Edits to a minibinder against Antitermination protein Q

The target was Antitermination protein Q from Alteromonas.

Target sequence: MKDVNQDTSETETLLNEWGKWARMGLGLNIGRGDSNNVYFINDDMALLIDRLVAELKRDRPLLASIVVMYYRSDYNYPMLANALKIGETKARSLHKSAICWIDGALVGFTLEVNIA

Starting binder sequence: MSEKARRYVDKLVEILRELNANFRAGAPDSIAVEIGERALEIVREAIADADDPDVIEILEDLEANIEDLGGETTFPSLMHFVKKAIKAIKKAQ

A model of the two together, with the target as the first chain:
């Protein structure tokens, strides 16, 4: 892999936005106009990401845990390594694998919605 | 986009649709491995046919990624790399 971060940047943006959306709870419609806290994900897309994370949990529960901890709970790699009892290098690798899985799974739900 | 590059993109899009259909149907990972093997044949033929060095590099990257997945291929992981290649070819043209 030559440049994984550039290959998945749109999906990482969605996951960051999904994390913000999840932390503020479902159904929050207001207070998202501040540029520093604006997210580009509407409720339908956020629920899609939530469903994909649930699907990932059924097949690859460790990857799903990394997604939730990294994007919803703002864990960094040392915190992931500690919580999951794995090395930081493995945490980075699994994080990349999880992003790729979500990115690929989004194909059937149209990527044009990701650009707003 | 050149006619050759359009043909490669069309074949890759067809692979991507097949992968997605099987993924949504709940097909076993062994089917993803089989599609990956077929995709490798298509990619290798495209590398041999291509004239544009940027397109060749993109296809060689896809070939390497499919080979790296091997027996651990899942539908989403393969879809990720196939989609990445389609976008890259379109951008290079």
């Amino acid at each position: 892999m030559k440049d994984v971060n550039q290959d998945t940047s749109e999906t990482e943006t969605l996951l960051n936005e999904w994390g913000k959306w999840a932390r503020m709870g479902l159904g929050l419609n207001i207070g998202r106009g501040d540029s520093n806290n604006v997210y580009f994900i509407n409720d339908d897309m956020a629920l899609l990401i939530d469903r994909l994370v649930a699907e990932l949990k059924r097949d690859r529960p460790l990857l799903a845990s990394i997604v939730v901890m990294y994007y919803r709970s703002d864990y960094n790699y040392p915190m992931l390594a500690n919580a999951l009892k794995i090395g930081e290098t493995k945490a980075r690798s699994l994080h990349k694998s999880a992003i790729c899985w979500i990115d690929g799974a989004l194909v059937g739900f149209t990527l044009e919605v990701n650009i707003a | 986009m050149s006619e050759k590059a359009r043909r490669y993109v069309d074949k890759l899009v067809e692979i991507l649709r097949e992968l997605n259909a099987n993924f949504r149907a709940g097909a076993p990972d062994s089917i993803a491995v089989e599609i990956g093997e077929r995709a490798l044949e298509i990619v290798r033929e495209a590398i041999a046919d291509a004239d544009d060095p940027d397109v060749i590099e993109i296809l060689e990257d896809l070939e390497a990624n499919i080979e790296d997945l091997g027996g651990e291929t899942t539908f989403p992981s393969l879809m990720h790399f196939v989609k990445k290649a389609i976008k890259a070819i379109k951008k290079a043209q």

All structures and binding effects described here were computed, not measured.

The first candidate combined R24K and D61A. Binder R24, in helix 1, rested against target F109, while D61, in helix 3, had no stable target contact. With these edits, the binder was expected to bind far less tightly than the starting design. No reliable binding arrangement emerged, leaving the loss unexplained.

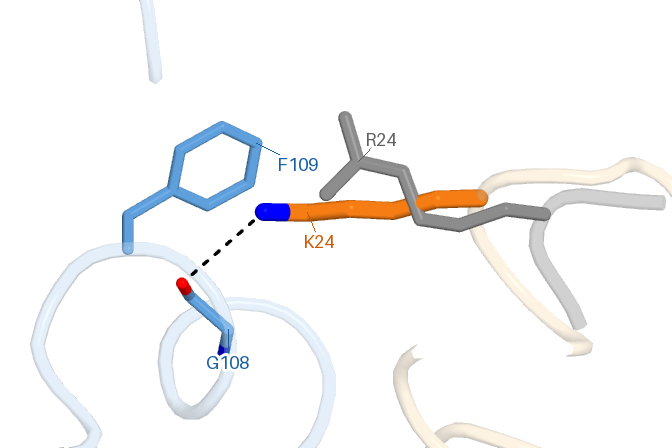
R24K is shown near target G108 and F109, with the old side chain gray, the new one orange and target residues blue. Only one of the repeated predictions is pictured each time, with dashes for its possible hydrogen bonds; the description keeps to bonds found in a majority of the models.

The second candidate carried P76V and K87M in helix 4. Binder P76 lay against target W101 and A105, and K87 grazed target E10. The pair was predicted to be strongly destabilizing for binding. The complex could not be modelled with confidence. Proline's compact ring may have suited that surface better than branched valine, although neither edit was isolated.

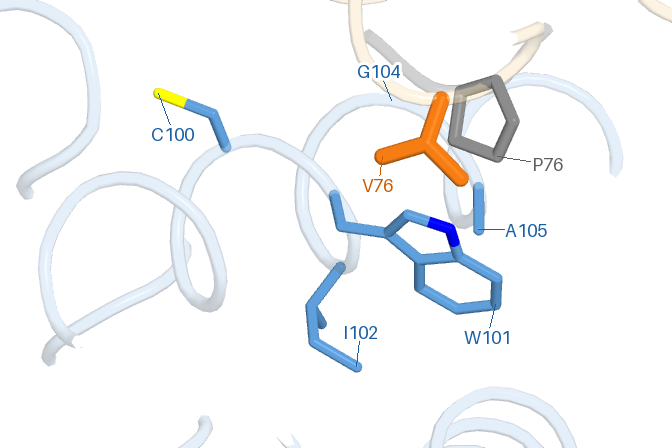
P76V is overlaid on the earlier pose near target W101, G104 and A105.

The third candidate introduced N20Q and F23H in helix 1, where N20 contacted target G108 and F23 contacted target A105. The computed effect was a large reduction in binding. The binder's placement became uncertain. Glutamine may have been too long for the close approach to glycine, or histidine too polar to cover alanine.

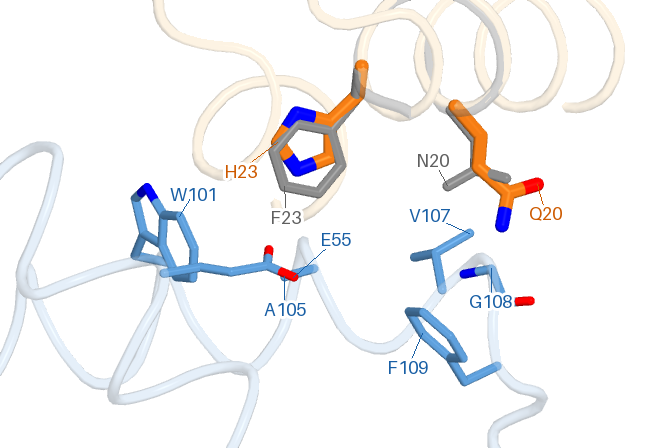
N20Q and F23H are overlaid on the earlier pose near target A105, G108 and F109.

The fourth candidate paired R24Y with H80F. Binder R24 touched target F109, and H80, in helix 4, lay against target C100 and hydrogen-bonded to target D103. The binder bearing both edits was predicted to underperform the running best, still the starting design. No dependable pose was found. Phenylalanine cannot make histidine's hydrogen bond, which may have contributed.

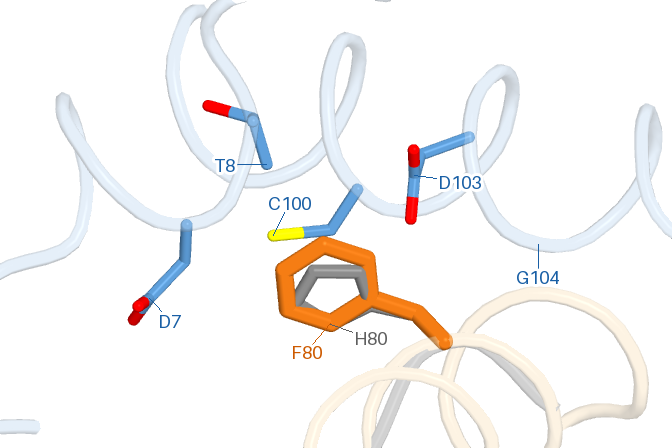
H80F is overlaid on the earlier pose near target C100 and D103.

The fifth candidate carried only D29N, at a helix 2 position without a stable target contact. With D29N, the binder was expected to bind far more tightly, and it became the running best. N29 hydrogen-bonded to target D59, while binder K84 lost its salt bridge to target D7. The neutral amide probably replaced repulsion between aspartates with a favorable interaction.

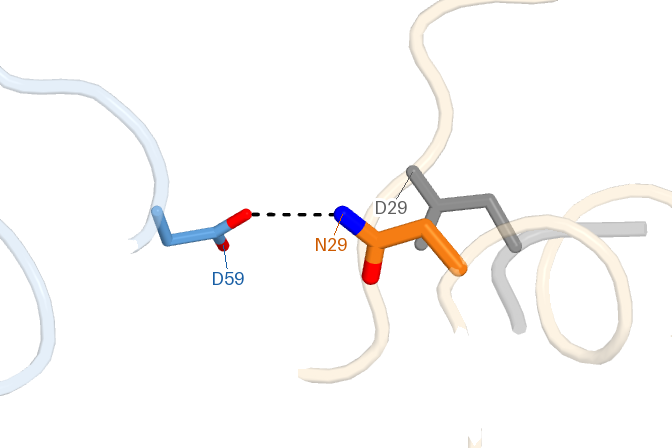
D29N is shown with target D59.

The sixth candidate combined R24L and N29W. Binder R24 now only brushed target G108, and N29 hydrogen-bonded to target D59. The prediction classed these edits as strongly destabilizing for binding. Neither new residue held a target contact, although binder N20 gained packing against target G108. Losing the hydrogen bond was a plausible cause, but R24L could also have contributed.

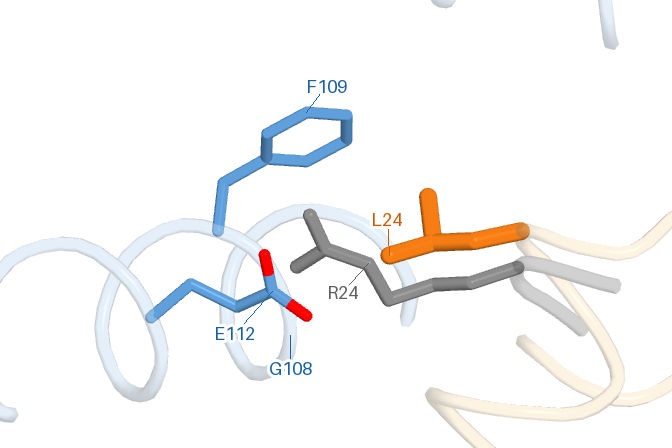
R24L is shown near target G108, F109 and E112.

The seventh candidate carried P76Y alone, replacing a proline seated against target W101, G104 and A105. The edit sharply reduced predicted binding. The binder could not be placed reliably. As with the earlier valine variant, the result suggested a snug site suited to proline's shape, though proline's backbone constraint may also have mattered.

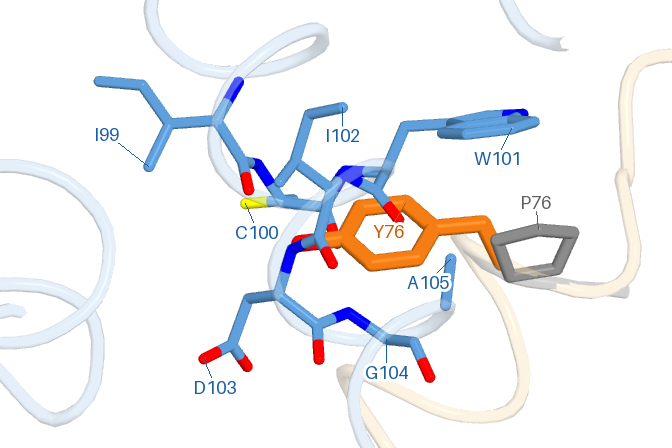
P76Y is overlaid on the earlier pose near target W101, G104 and A105.

The eighth candidate introduced R24Q and K84N. Binder R24 grazed target G108, and K84, in helix 4, rested on target D7. This binder was predicted to outperform the running best, and both edits were carried forward. Q24 lightly touched target F109, and N84 skimmed target V4 and D7. The pose shifted, and binder K83 and K87 gained salt bridges to target E112, so the benefit may have been indirect.

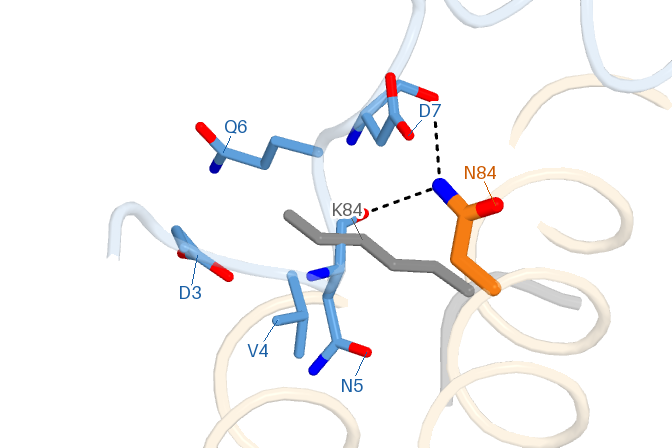
K84N is shown near target V4 and D7.

The ninth candidate carried K83R and K87L in helix 4. Both lysines formed salt bridges to target E112, and K83 also paired with target D103 and lay against target V107. With these edits, the binder was expected to bind about as tightly, and the running best stood. R83 kept only the V107 contact and L87 had no stable partner, suggesting that these salt bridges contributed little net benefit.

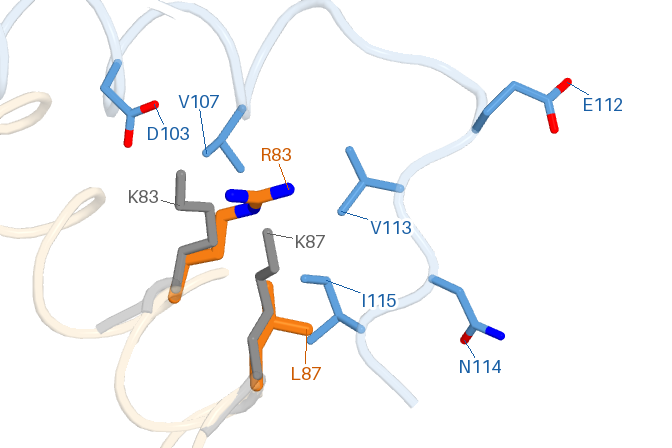
K83R and K87L are shown near target D103, V107 and E112.

The tenth candidate paired K83Y with K90R. Binder K83 contacted target D103, V107 and E112, while K90, further along helix 4, hydrogen-bonded to the backbone of target I115. The pair was computed to be stabilizing for binding and was adopted. Y83 lay against target V107 and N114, and R90 kept the backbone bond.

The pose also shifted. Binder L16 moved from target V107 to L111, binder R17 formed a salt bridge with target E112, and binder N20 hydrogen-bonded to the backbone of target G108. Binder M79 lost its packing on target V107, and K87 its bridge to target E112. Aromatic packing and the new helix 1 contacts probably outweighed these losses.

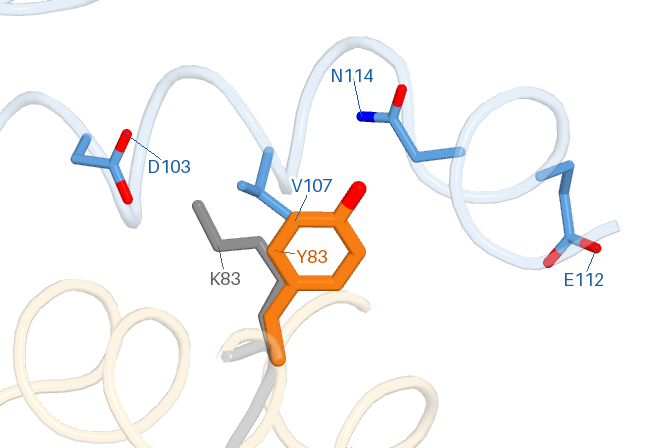
K83Y is shown near target D103, V107, E112 and N114.

The eleventh candidate combined Q24S and D68Q. Binder Q24 brushed target G108 and F109, and D68, in helix 3, had no persistent target contact. The edits left predicted binding essentially as it was and were not kept. Neither new residue engaged the target, suggesting that both were peripheral. Binder F23 gained contact with target W101, and binder E72 exchanged its salt bridge to target R60 for a backbone hydrogen bond.

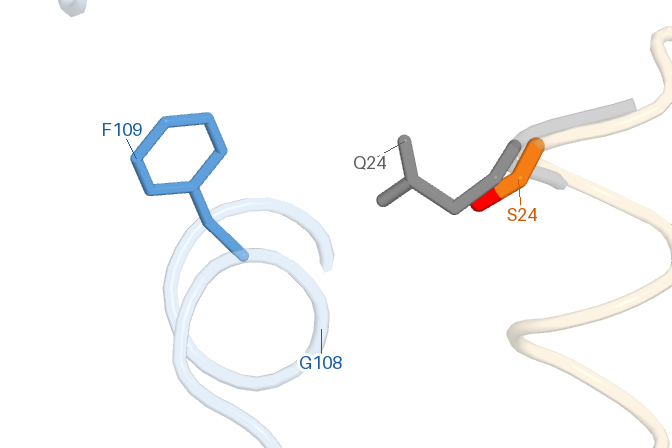
Q24S is shown near target G108 and F109.

The twelfth candidate introduced R17Y and F81D. Binder R17 formed a salt bridge with target E112, while F81, in helix 4, made no stable target contact. The binder bearing them was predicted to underperform the running best. Y17 lay against target L111 without the salt bridge, and D81 found no target partner. The lost charge pairing may have been responsible, or aspartate may have disturbed the binder's own packing.

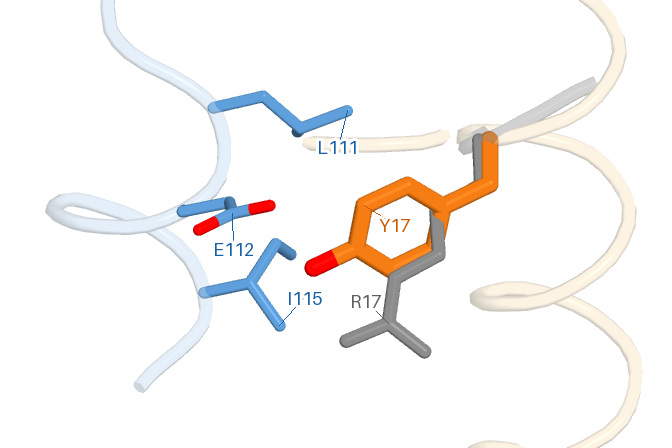
R17Y is shown near target L111, E112 and I115.

The thirteenth candidate carried F23L and S77N. Binder F23 covered target A105, and S77, in helix 4, grazed target W101. The modelled verdict was a large destabilization of binding. L23 held no target contact and N77 only brushed target R60, although binder L16 regained target V107. Leucine may have lacked the reach of the aromatic ring, but its effect was not separated from that of S77N.

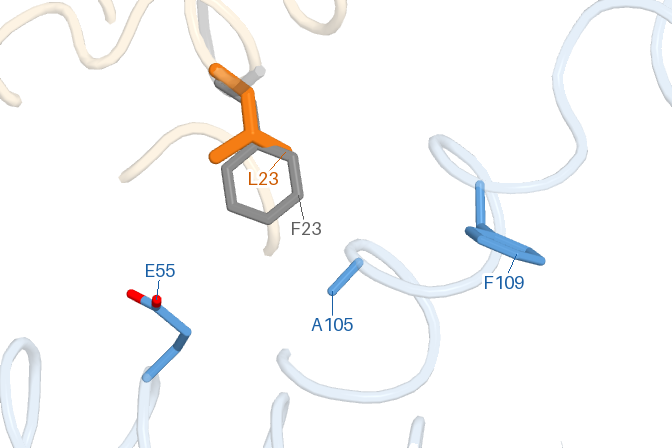
F23L is shown near target E55, A105 and F109.

The fourteenth candidate paired V13I, in helix 1, with S77L. Binder V13 and S77 made only glancing contact with target I115 and W101, respectively. Together the edits boosted predicted binding, giving a new running best. I13 packed against target I115 and L77 against target C100 and W101, while binder P76 lost contact with target G104. The larger nonpolar side chains probably filled gaps beside hydrophobic target residues.

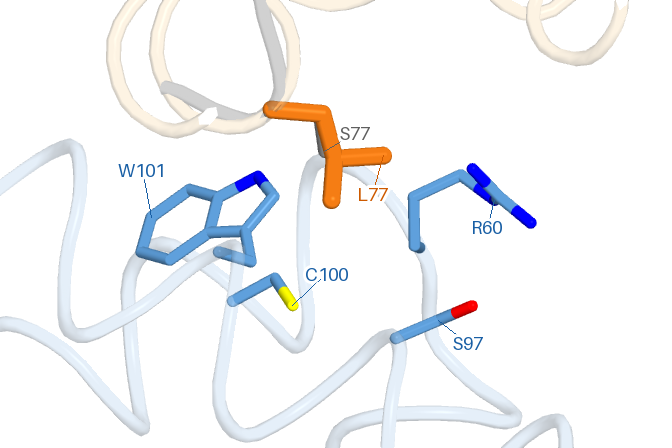
S77L is shown near target C100 and W101.

The fifteenth candidate combined L16F and P76Y. Binder L16 rested on target L111, and P76 on target W101 and A105. With both edits, the binder was expected to bind far less tightly. No trustworthy pose emerged. P76Y had behaved this way alone and was probably sufficient, so the effect of L16F remained unknown.

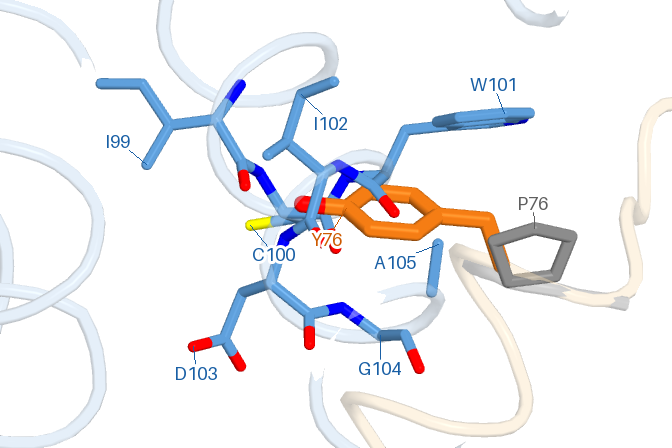
P76Y is overlaid on the earlier pose near target W101 and A105.

The sixteenth candidate introduced E72N and L77M. Binder E72, in a loop, formed a salt bridge with target R60, and L77 contacted target C100 and W101. This binder was predicted to perform like the running best and was not adopted. N72 made a backbone hydrogen bond to R60, and M77 lay against target S97 and W101. Binder F23 and T74 gained contact with target W101, and P76 with target G104. Methionine apparently served as a comparable hydrophobic filler, and the new contacts may have offset the lost bridge.

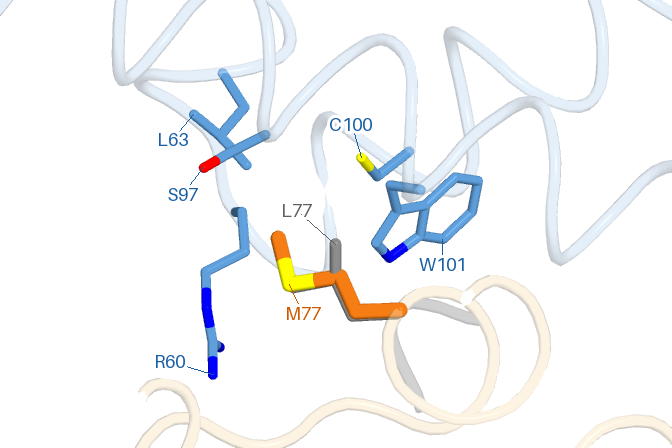
L77M is shown near target S97, C100 and W101.

The best design overall was the fourteenth candidate, carrying V13I, R24Q, D29N, S77L, K83Y, K84N and K90R. It was predicted to bind far better than the starting design, with a confidently modelled interface.

Final binder sequence: MSEKARRYVDKLIEILRELNANFQAGAPNSIAVEIGERALEIVREAIADADDPDVIEILEDLEANIEDLGGETTFPLLMHFVYNAIKAIRKAQ

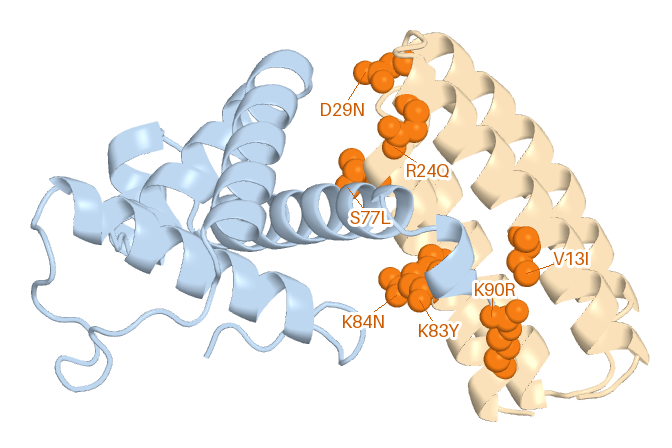
The final complex is shown with the target pale blue, the binder pale orange and side chains differing from the start as orange spheres.

Overall, the predictions favored nonpolar coverage of the target's helical surface from C100 to I115. This came from binder P76 and a leucine or methionine at 77 against target W101, aromatic F23 against target A105, Y83 against target V107, and aliphatic L16 and I13 against target L111 and I115. The favored polar partners were binder N29 for target D59, H80 for target D103, R17 for target E112, and N20 and R90 for the target backbone, with binder loop residues E72 and T74 meeting target R60.

Single edits gave the firmest guidance: the predictions favored a neutral amide over an acid at binder position 29, and proline over bulky tyrosine at 76. Paired edits argued more tentatively against replacing binder R17, N20, F23 or H80, or placing tryptophan at 29 or aspartate at 81, while the salt bridges from binder positions 72, 83 and 87 appeared replaceable.